Target, nucleoid-associated protein MuYL_4750 from Mucilaginibacter: MFDKLMQAQQMAGAMKQKLDAITVTGTAEGGKITVTANASKVIQSVTIDEGFLKEADKEQLEELMVIAINKAMTQADTASQSEMAAVTKDMFGGMGGLF

Starting nanobody binder, numbered sequentially along the chain: QVQLVESGGGLVQAGGSLRLSCAASGNTDNIFGSGWYRQTPGSQRELVATIAGVNYGPAGNTNYVDSVKGRFTISGDNAKNTVYLQMSSLKPEDTAVYYCNLIRFDLDEAVFLDYWGQGTQVTVSS

Folding the sequences together gives this model.
Amino acid sequence: MFDKLMQAQQMAGAMKQKLDAITVTGTAEGGKITVTANASKVIQSVTIDEGFLKEADKEQLEELMVIAINKAMTQADTASQSEMAAVTKDMFGGMGGLF
Amino acid sequence: QVQLVESGGGLVQAGGSLRLSCAASGNTDNIFGSGWYRQTPGSQRELVATIAGVNYGPAGNTNYVDSVKGRFTISGDNAKNTVYLQMSSLKPEDTAVYYCNLIRFDLDEAVFLDYWGQGTQVTVSS
């Protein structure tokens, strides 16, 4: 009976699904640029305020996009680490039991 | 890829202290946890201590084998990507090769991956 490997595979898929379902955002310029991502670090959308888009130049947009993306990626990291900590607390009495 | 480098082992008198270090390099994203294991010749590798979760603080999600509770403390330093094992009140029975383990979740492959160090010898003389 090799239940430990099978449990690890089942847990890995469920972990990925949970992370995929967690949405985070990063903003710049007071929300005029918003990046939406998931906890798996996949960017799902970018929105730019129409009025701001017409007024901003190329360099300004590029710099603010970097800021918004990096904030979204930081939130994704925080969310994934929180979810991993919760699963570890719930499912394992210690890390070595499965791995 | 992750590489783990252990250090801090050596010869120490019974009752003494040592601090083991395990420095991780490479892709350290999504660390699920880390642990210390030990092995003597002719025996299986045994778990000593684990630390799990995103914050490697002394009050974090730690676990110890009964024989080291109250004497060993596992901790981490996220800024240095390093996990520590502070060993106190060492006994000859603690003599072993100590191995560091790190487990991460790989988002692209959707799997847990484990990594091991080369081991560092701890010898406790009476």

All structures and binding outcomes here come from computational prediction, and none was measured experimentally.

## Design 1

The binder's Phe32 (CDR1) and Phe105 (CDR3) were both changed to Leu. Phe32 had rested against target Thr88, Phe92, Met95 and Phe99, and Phe105 against Ala12, Met15 and Met84. The pair was predicted to be tolerated, without displacing the starting design. In a shifted pose, Leu105 kept the same partners and Leu32 met target Met84, Thr88 and Met91, so smaller hydrophobic residues apparently sufficed.

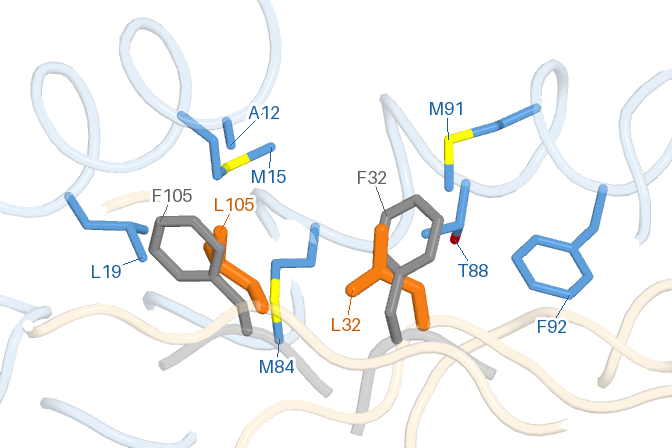
Phe32 to Leu and Phe105 to Leu near target Met15, Met84 and Thr88, with old side chains gray, new ones orange and target residues blue. Only one of the repeated predictions is pictured each time, with dashes for its possible hydrogen bonds; the text counts only contacts that most of the models share.

## Design 2

Asp29 to Glu altered a CDR1 residue that formed a salt bridge with target Lys41, while Val111 to Ile altered a CDR3 residue that only grazed Gln9 and Ala12. Predicted binding was about unchanged, and neither was kept. Ile111 stayed peripheral and Glu29 found no steady partner, suggesting that the salt bridge contributed little.

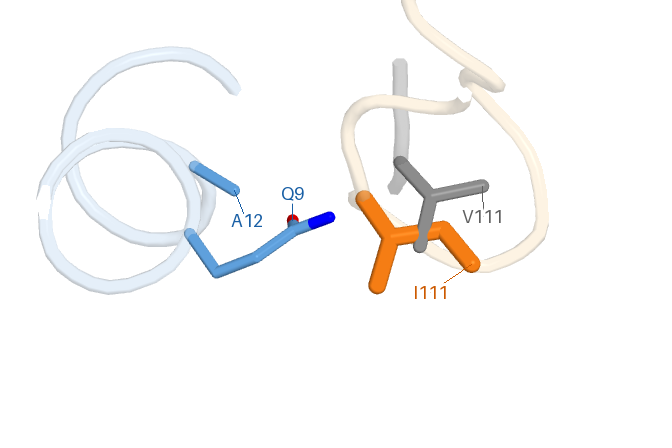
Val111 to Ile beside target Gln9 and Ala12.

## Design 3

Ala52 in CDR2, which lay just within reach of target Thr88, became Pro. The substitution was predicted to be tolerated but was not retained. Pro52 settled against target Thr88 and Phe92, a gain possibly offset by the loss of the binder's Asp29 salt bridge.

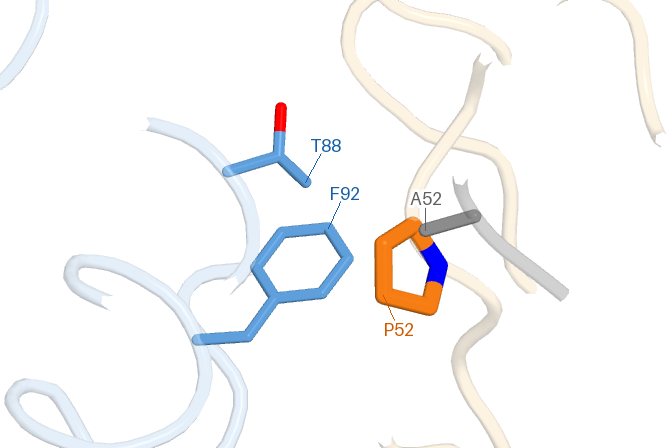
Ala52 to Pro with target Thr88 and Phe92.

## Design 4

Asn30 in CDR1, which hydrogen-bonded to target Ser80 and touched Met84, was replaced by Leu. This was predicted to be advantageous and gave the best design so far. Leu30 lay along target Ser80, Gln81 and Met84, and the pose shifted, bringing binder Phe32 to Ala8 and Met91 and breaking the Asp29 salt bridge. Nonpolar contact with this helix probably repaid the lost polar bonds.

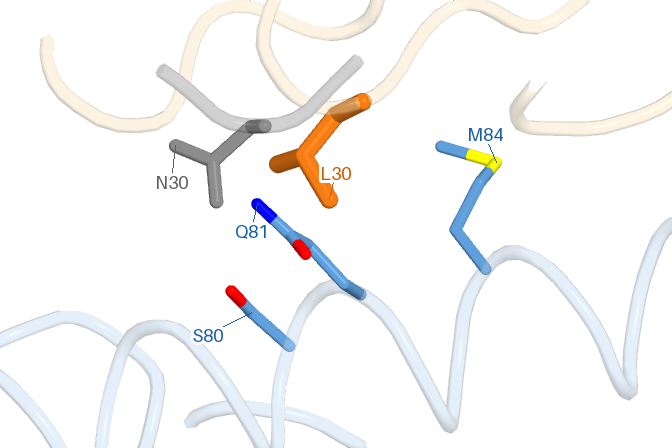
Asn30 to Leu with target Ser80, Gln81 and Met84.

## Design 5

Ile31 to Leu changed a CDR1 residue that brushed target Met84. The prediction was neutral, and Ile31 stayed. Leu31 was equally marginal, so exchanging these isomers probably made little difference to the interface.

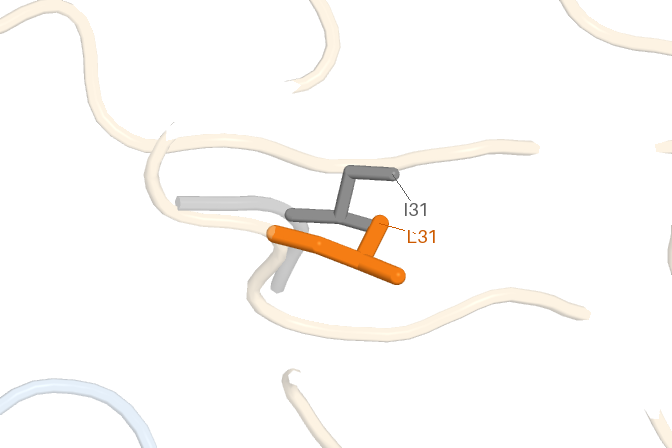
Ile31 to Leu, with no target residue close enough to be drawn.

## Design 6

Ser34 to Lys in CDR1 was combined with Phe112 to Leu in CDR3. Ser34 had skimmed target Phe99, whereas Phe112 contacted Ala8, Gln9, Met11, Ala12 and Met84 and made a backbone hydrogen bond to Gln9. Predicted to be damaging, the pair was discarded. The pose moved, Lys34 had no steady partner, and Leu112 retained only Ala8 and the hydrogen bond. Losing the ring was a plausible cause, though Lys34 may have contributed.

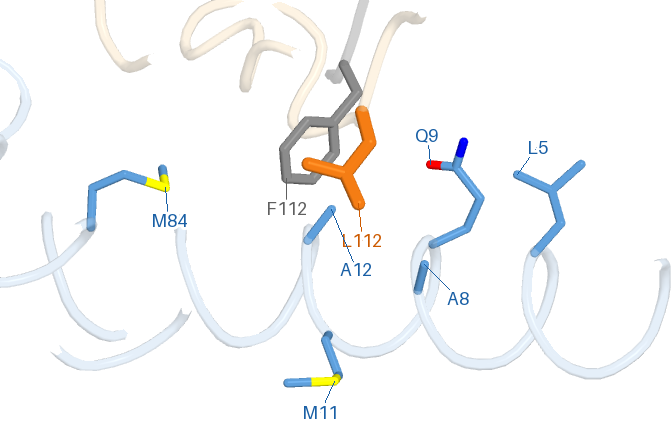
Phe112 to Leu near target Ala8, Gln9, Met11, Ala12 and Met84.

## Design 7

Thr50 in CDR2, in contact with target Lys4, became Pro, and Phe112, on the patch around Ala8 and Ala12, became Trp. Together they were predicted to be tolerated and were not carried forward. Pro50 met target Phe99, while Trp112 covered Gln9, Ala12, Met15 and Met84. Another large aromatic ring could apparently do the work of Phe112.

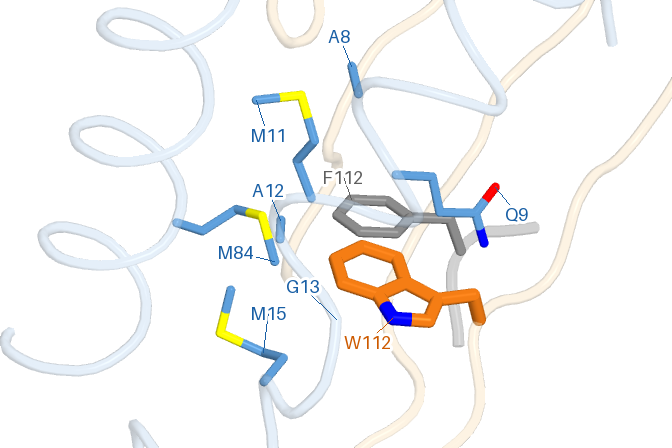
Phe112 to Trp near target Gln9, Ala12, Met15 and Met84.

## Design 8

Phe112, which spanned target Ala8, Gln9, Met11, Ala12 and Met84, was changed to Ser alone. The substitution was predicted to be damaging and was dropped. Ser112 added hydrogen bonds to target Gln9 but lost Met11, Ala12 and Met84. These polar bonds evidently could not replace the hydrophobic surface buried by the ring.

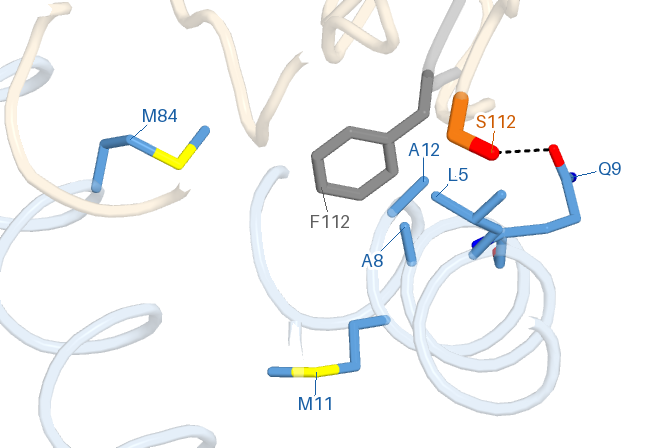
Phe112 to Ser near target Ala8, Gln9 and Met84.

## Design 9

Leu30, lying along target Ser80, Gln81 and Met84, reverted to Asn, and Phe32, against Ala8, Met84, Met91 and Phe99, became Leu. The combination was predicted to be tolerated, leaving design 4 in place. Asn30 regained its hydrogen bond to target Ser80, and Leu32 touched Met84 and Thr88. The shifted pose also brought binder Tyr37, Leu47 and Thr50 against the target's C-terminal region, perhaps masking the expected cost of the reversion.

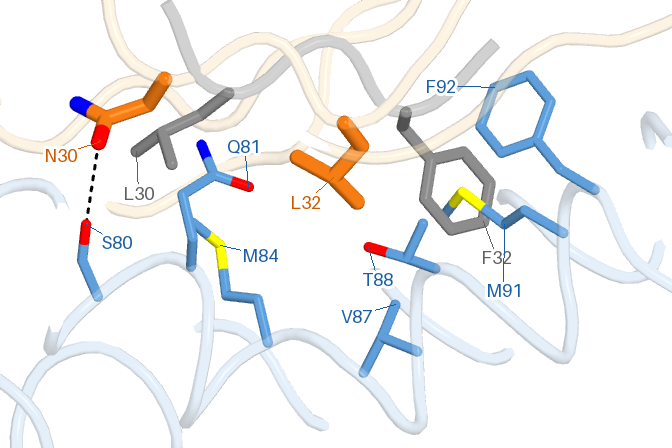
Leu30 to Asn and Phe32 to Leu near target Ser80, Met84 and Thr88.

## Design 10

Asp29, now close to the like-charged target Asp77, became Gln, and Leu30, on Ser80, Gln81 and Met84, became Val. No clear change was predicted, and neither was adopted. Val30 kept those partners, while Gln29 only brushed target Lys41 and Asp77. Removing the charge brought no evident benefit in this pairing.

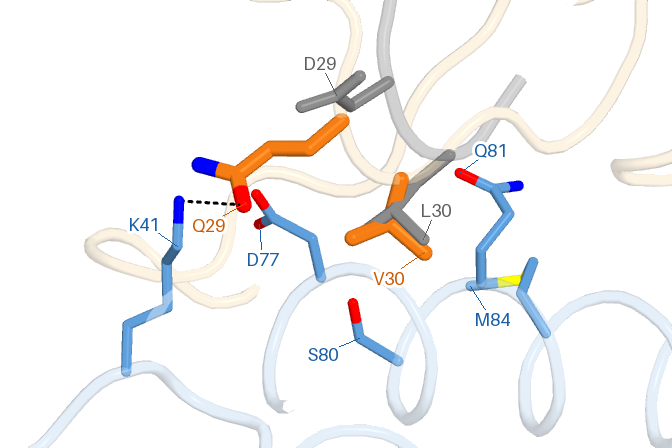
Asp29 to Gln and Leu30 to Val near target Asp77, Ser80, Gln81 and Met84.

## Design 11

Leu replaced both Asp29, near target Asp77, and Phe112, on the patch around Ala8 and Ala12. This design was predicted to be damaging and was set aside. Leu29 scarcely reached target Lys41, and Leu112 again lost Met11, Ala12 and Met84. The resemblance to design 6 pointed to position 112 as the likelier cause.

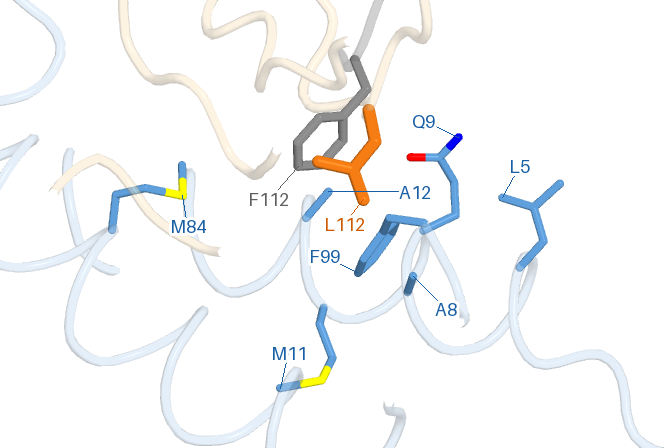
Phe112 to Leu near target Ala8, Met11, Ala12 and Met84.

## Design 12

Phe105, then against target Ala12, Met15, Lys16, Leu19 and Met84, became Trp, while Phe112, on the adjoining patch, became Asn. The pair was predicted to be severely damaging and was rejected. The complex could not be modelled reliably, so no new contacts could be assigned. A small polar residue at 112 was a reasonable suspect, given design 8.

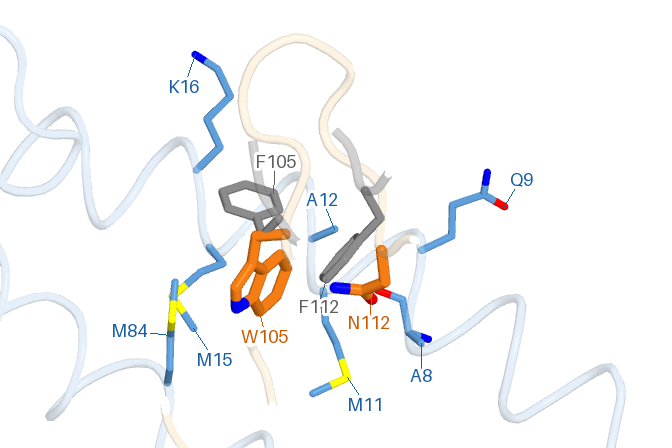
Phe105 to Trp and Phe112 to Asn near target Ala12, Met15 and Met84.

## Design 13

Phe32 to Arg changed a residue nestled among target Ala8, Met84, Met91 and Phe99, and Val111 to Leu changed one at the margin of Gln9 and Ala12. The substitutions were predicted to be damaging and were not kept. In an altered pose, Arg32 retained only target Met84, while Leu111 remained marginal. A charged group probably suited this hydrophobic site poorly.

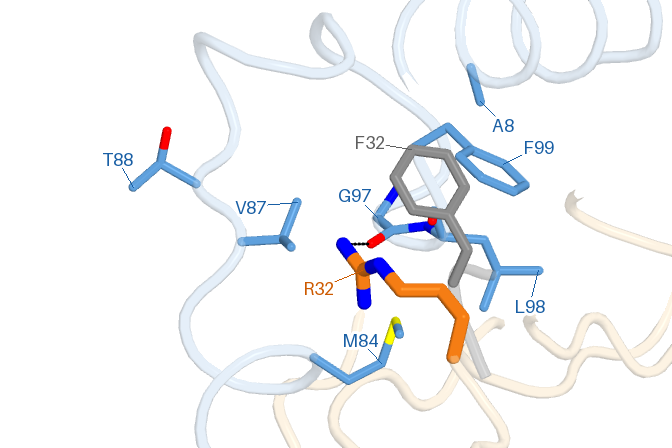
Phe32 to Arg near target Ala8, Met84 and Phe99.

## Design 14

In CDR1, Gly33 became Ser and Ser34 became Pro; both had lightly touched target Phe99. Predicted to be damaging, the pair was abandoned. Ser33 grazed target Phe92, Pro34 made no lasting contact, and the pose shifted, drawing binder Phe32 off Ala8 and Met91. Proline may have constrained the backbone unfavorably, although its effect was not isolated.

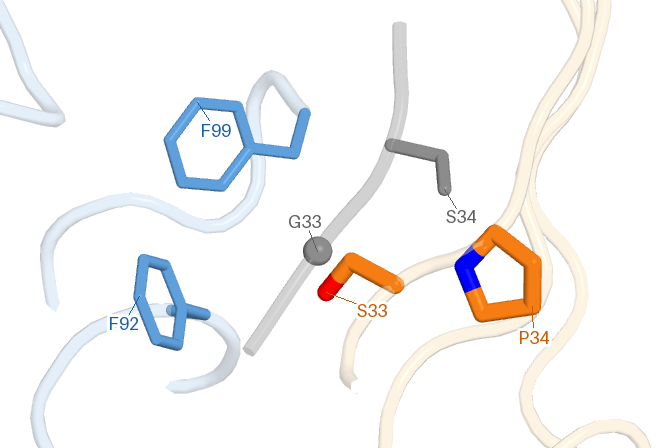
Gly33 to Ser and Ser34 to Pro near target Phe92 and Phe99.

## Design 15

Asp29 to Phe was paired with Phe105 to Trp. Asp29 had sat near target Asp77, and Phe105 against Ala12, Met15, Lys16, Leu19 and Met84. The combination was predicted to be advantageous and replaced design 4 as the best design so far. Phe29 rested on target Asp77 and Gln81, exchanging likely repulsion for surface contact, while Trp105 presented a larger ring to the same partners. Either could have driven the gain, and Trp105 alone now seemed unlikely to explain design 12.

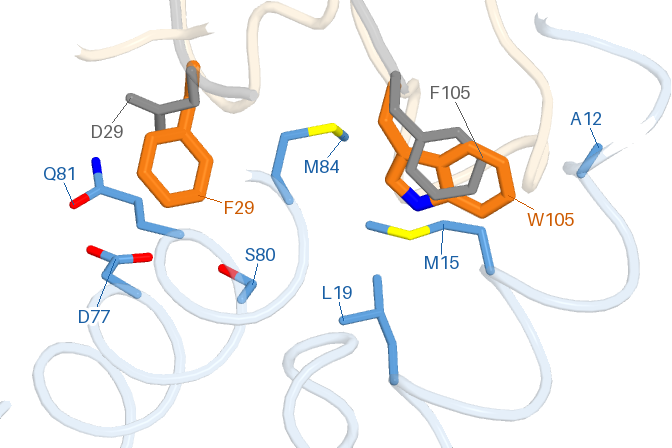
Asp29 to Phe and Phe105 to Trp near target Met15, Leu19, Asp77 and Gln81.

## Design 16

Gly33, at the fringe of target Phe99, became Leu, and Val111, at the fringe of Gln9, became Arg. This pair was predicted to be advantageous, and both were carried forward. Leu33 reached target Lys4 and Phe92, whereas Arg111 remained peripheral. The added hydrophobic side chain at 33 was the likelier source, though neither substitution was tested alone.

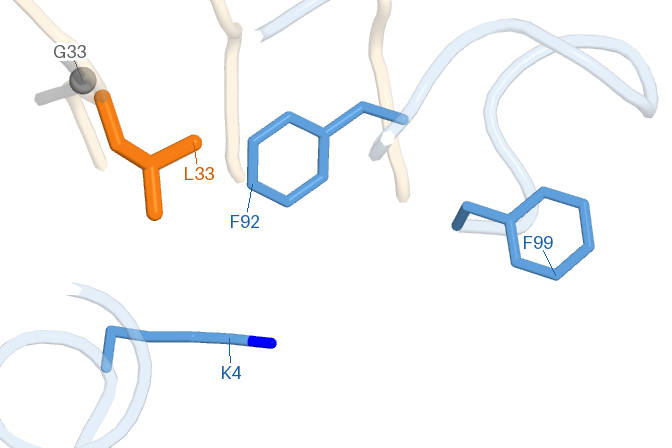
Gly33 to Leu near target Lys4, Phe92 and Phe99.

## Design 17

Phe32, by now surrounded by target Ala8, Met11, Met84, Thr88, Met91 and Phe92, was changed to Gly. The substitution was predicted to be highly damaging and was discarded. Gly32 only skimmed target Thr88, and as the pose shifted, binder Phe29 lost Asp77 and Leu30 lost Ser80 and Gln81. The ring probably both filled a hydrophobic site and positioned CDR1.

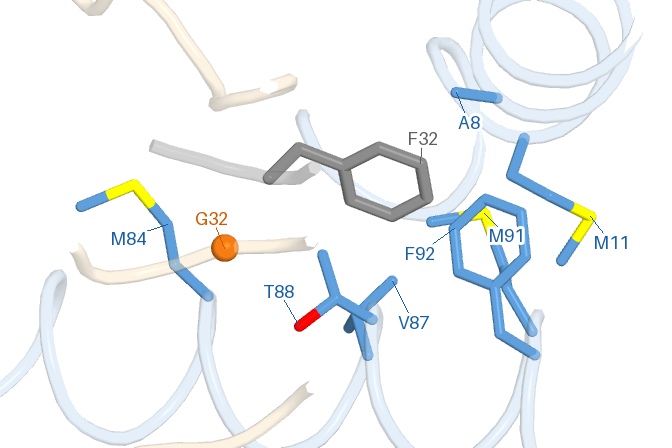
Phe32 to Gly near target Ala8, Met11, Met84, Thr88, Met91 and Phe92.

## Final design and target preferences

Design 16 was the best overall, with a confidently modelled interface and much better predicted binding than the start. It carried Phe29, Leu30, Leu33, Trp105 and Arg111.

Final sequence: QVQLVESGGGLVQAGGSLRLSCAASGNTFLIFLSGWYRQTPGSQRELVATIAGVNYGPAGNTNYVDSVKGRFTISGDNAKNTVYLQMSSLKPEDTAVYYCNLIRWDLDEARFLDYWGQGTQVTVSS

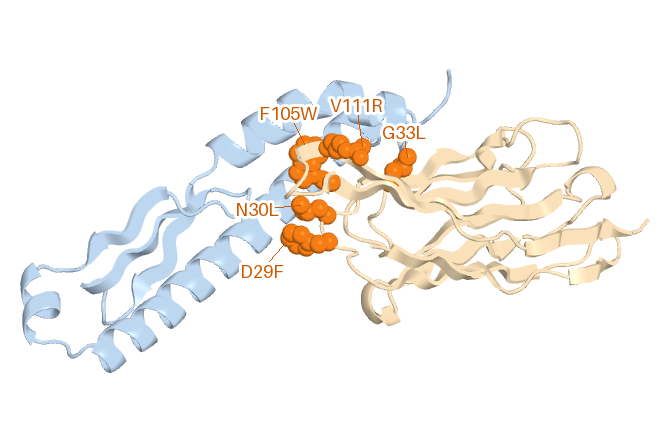
The final complex, with the target pale blue, the binder pale orange and side chains that differ from the start as orange spheres.

The predictions favored large hydrophobic side chains against the target's helices. Binder position 32 needed nonpolar bulk near target Met84, Thr88 and Met91, preferably Phe, although Leu was tolerated in combinations. Position 112 favored Phe or Trp over the target's Ala12 region, and position 105 accepted Leu, Phe or Trp against Met15 and Met84. Leu30 against target Ser80, Gln81 and Met84 gave the only isolated gain, while Phe29 with Trp105, and Leu33 with Arg111, were favored as pairs. Positions 31 and 111 stayed peripheral.

The predictions argued against Gly at binder position 32 and Ser at 112 and, on evidence from paired substitutions, against Arg at 32, Leu or Asn at 112, and Lys or Pro at 34. Giving up hydrophobic coverage for extra hydrogen bonds was not favored.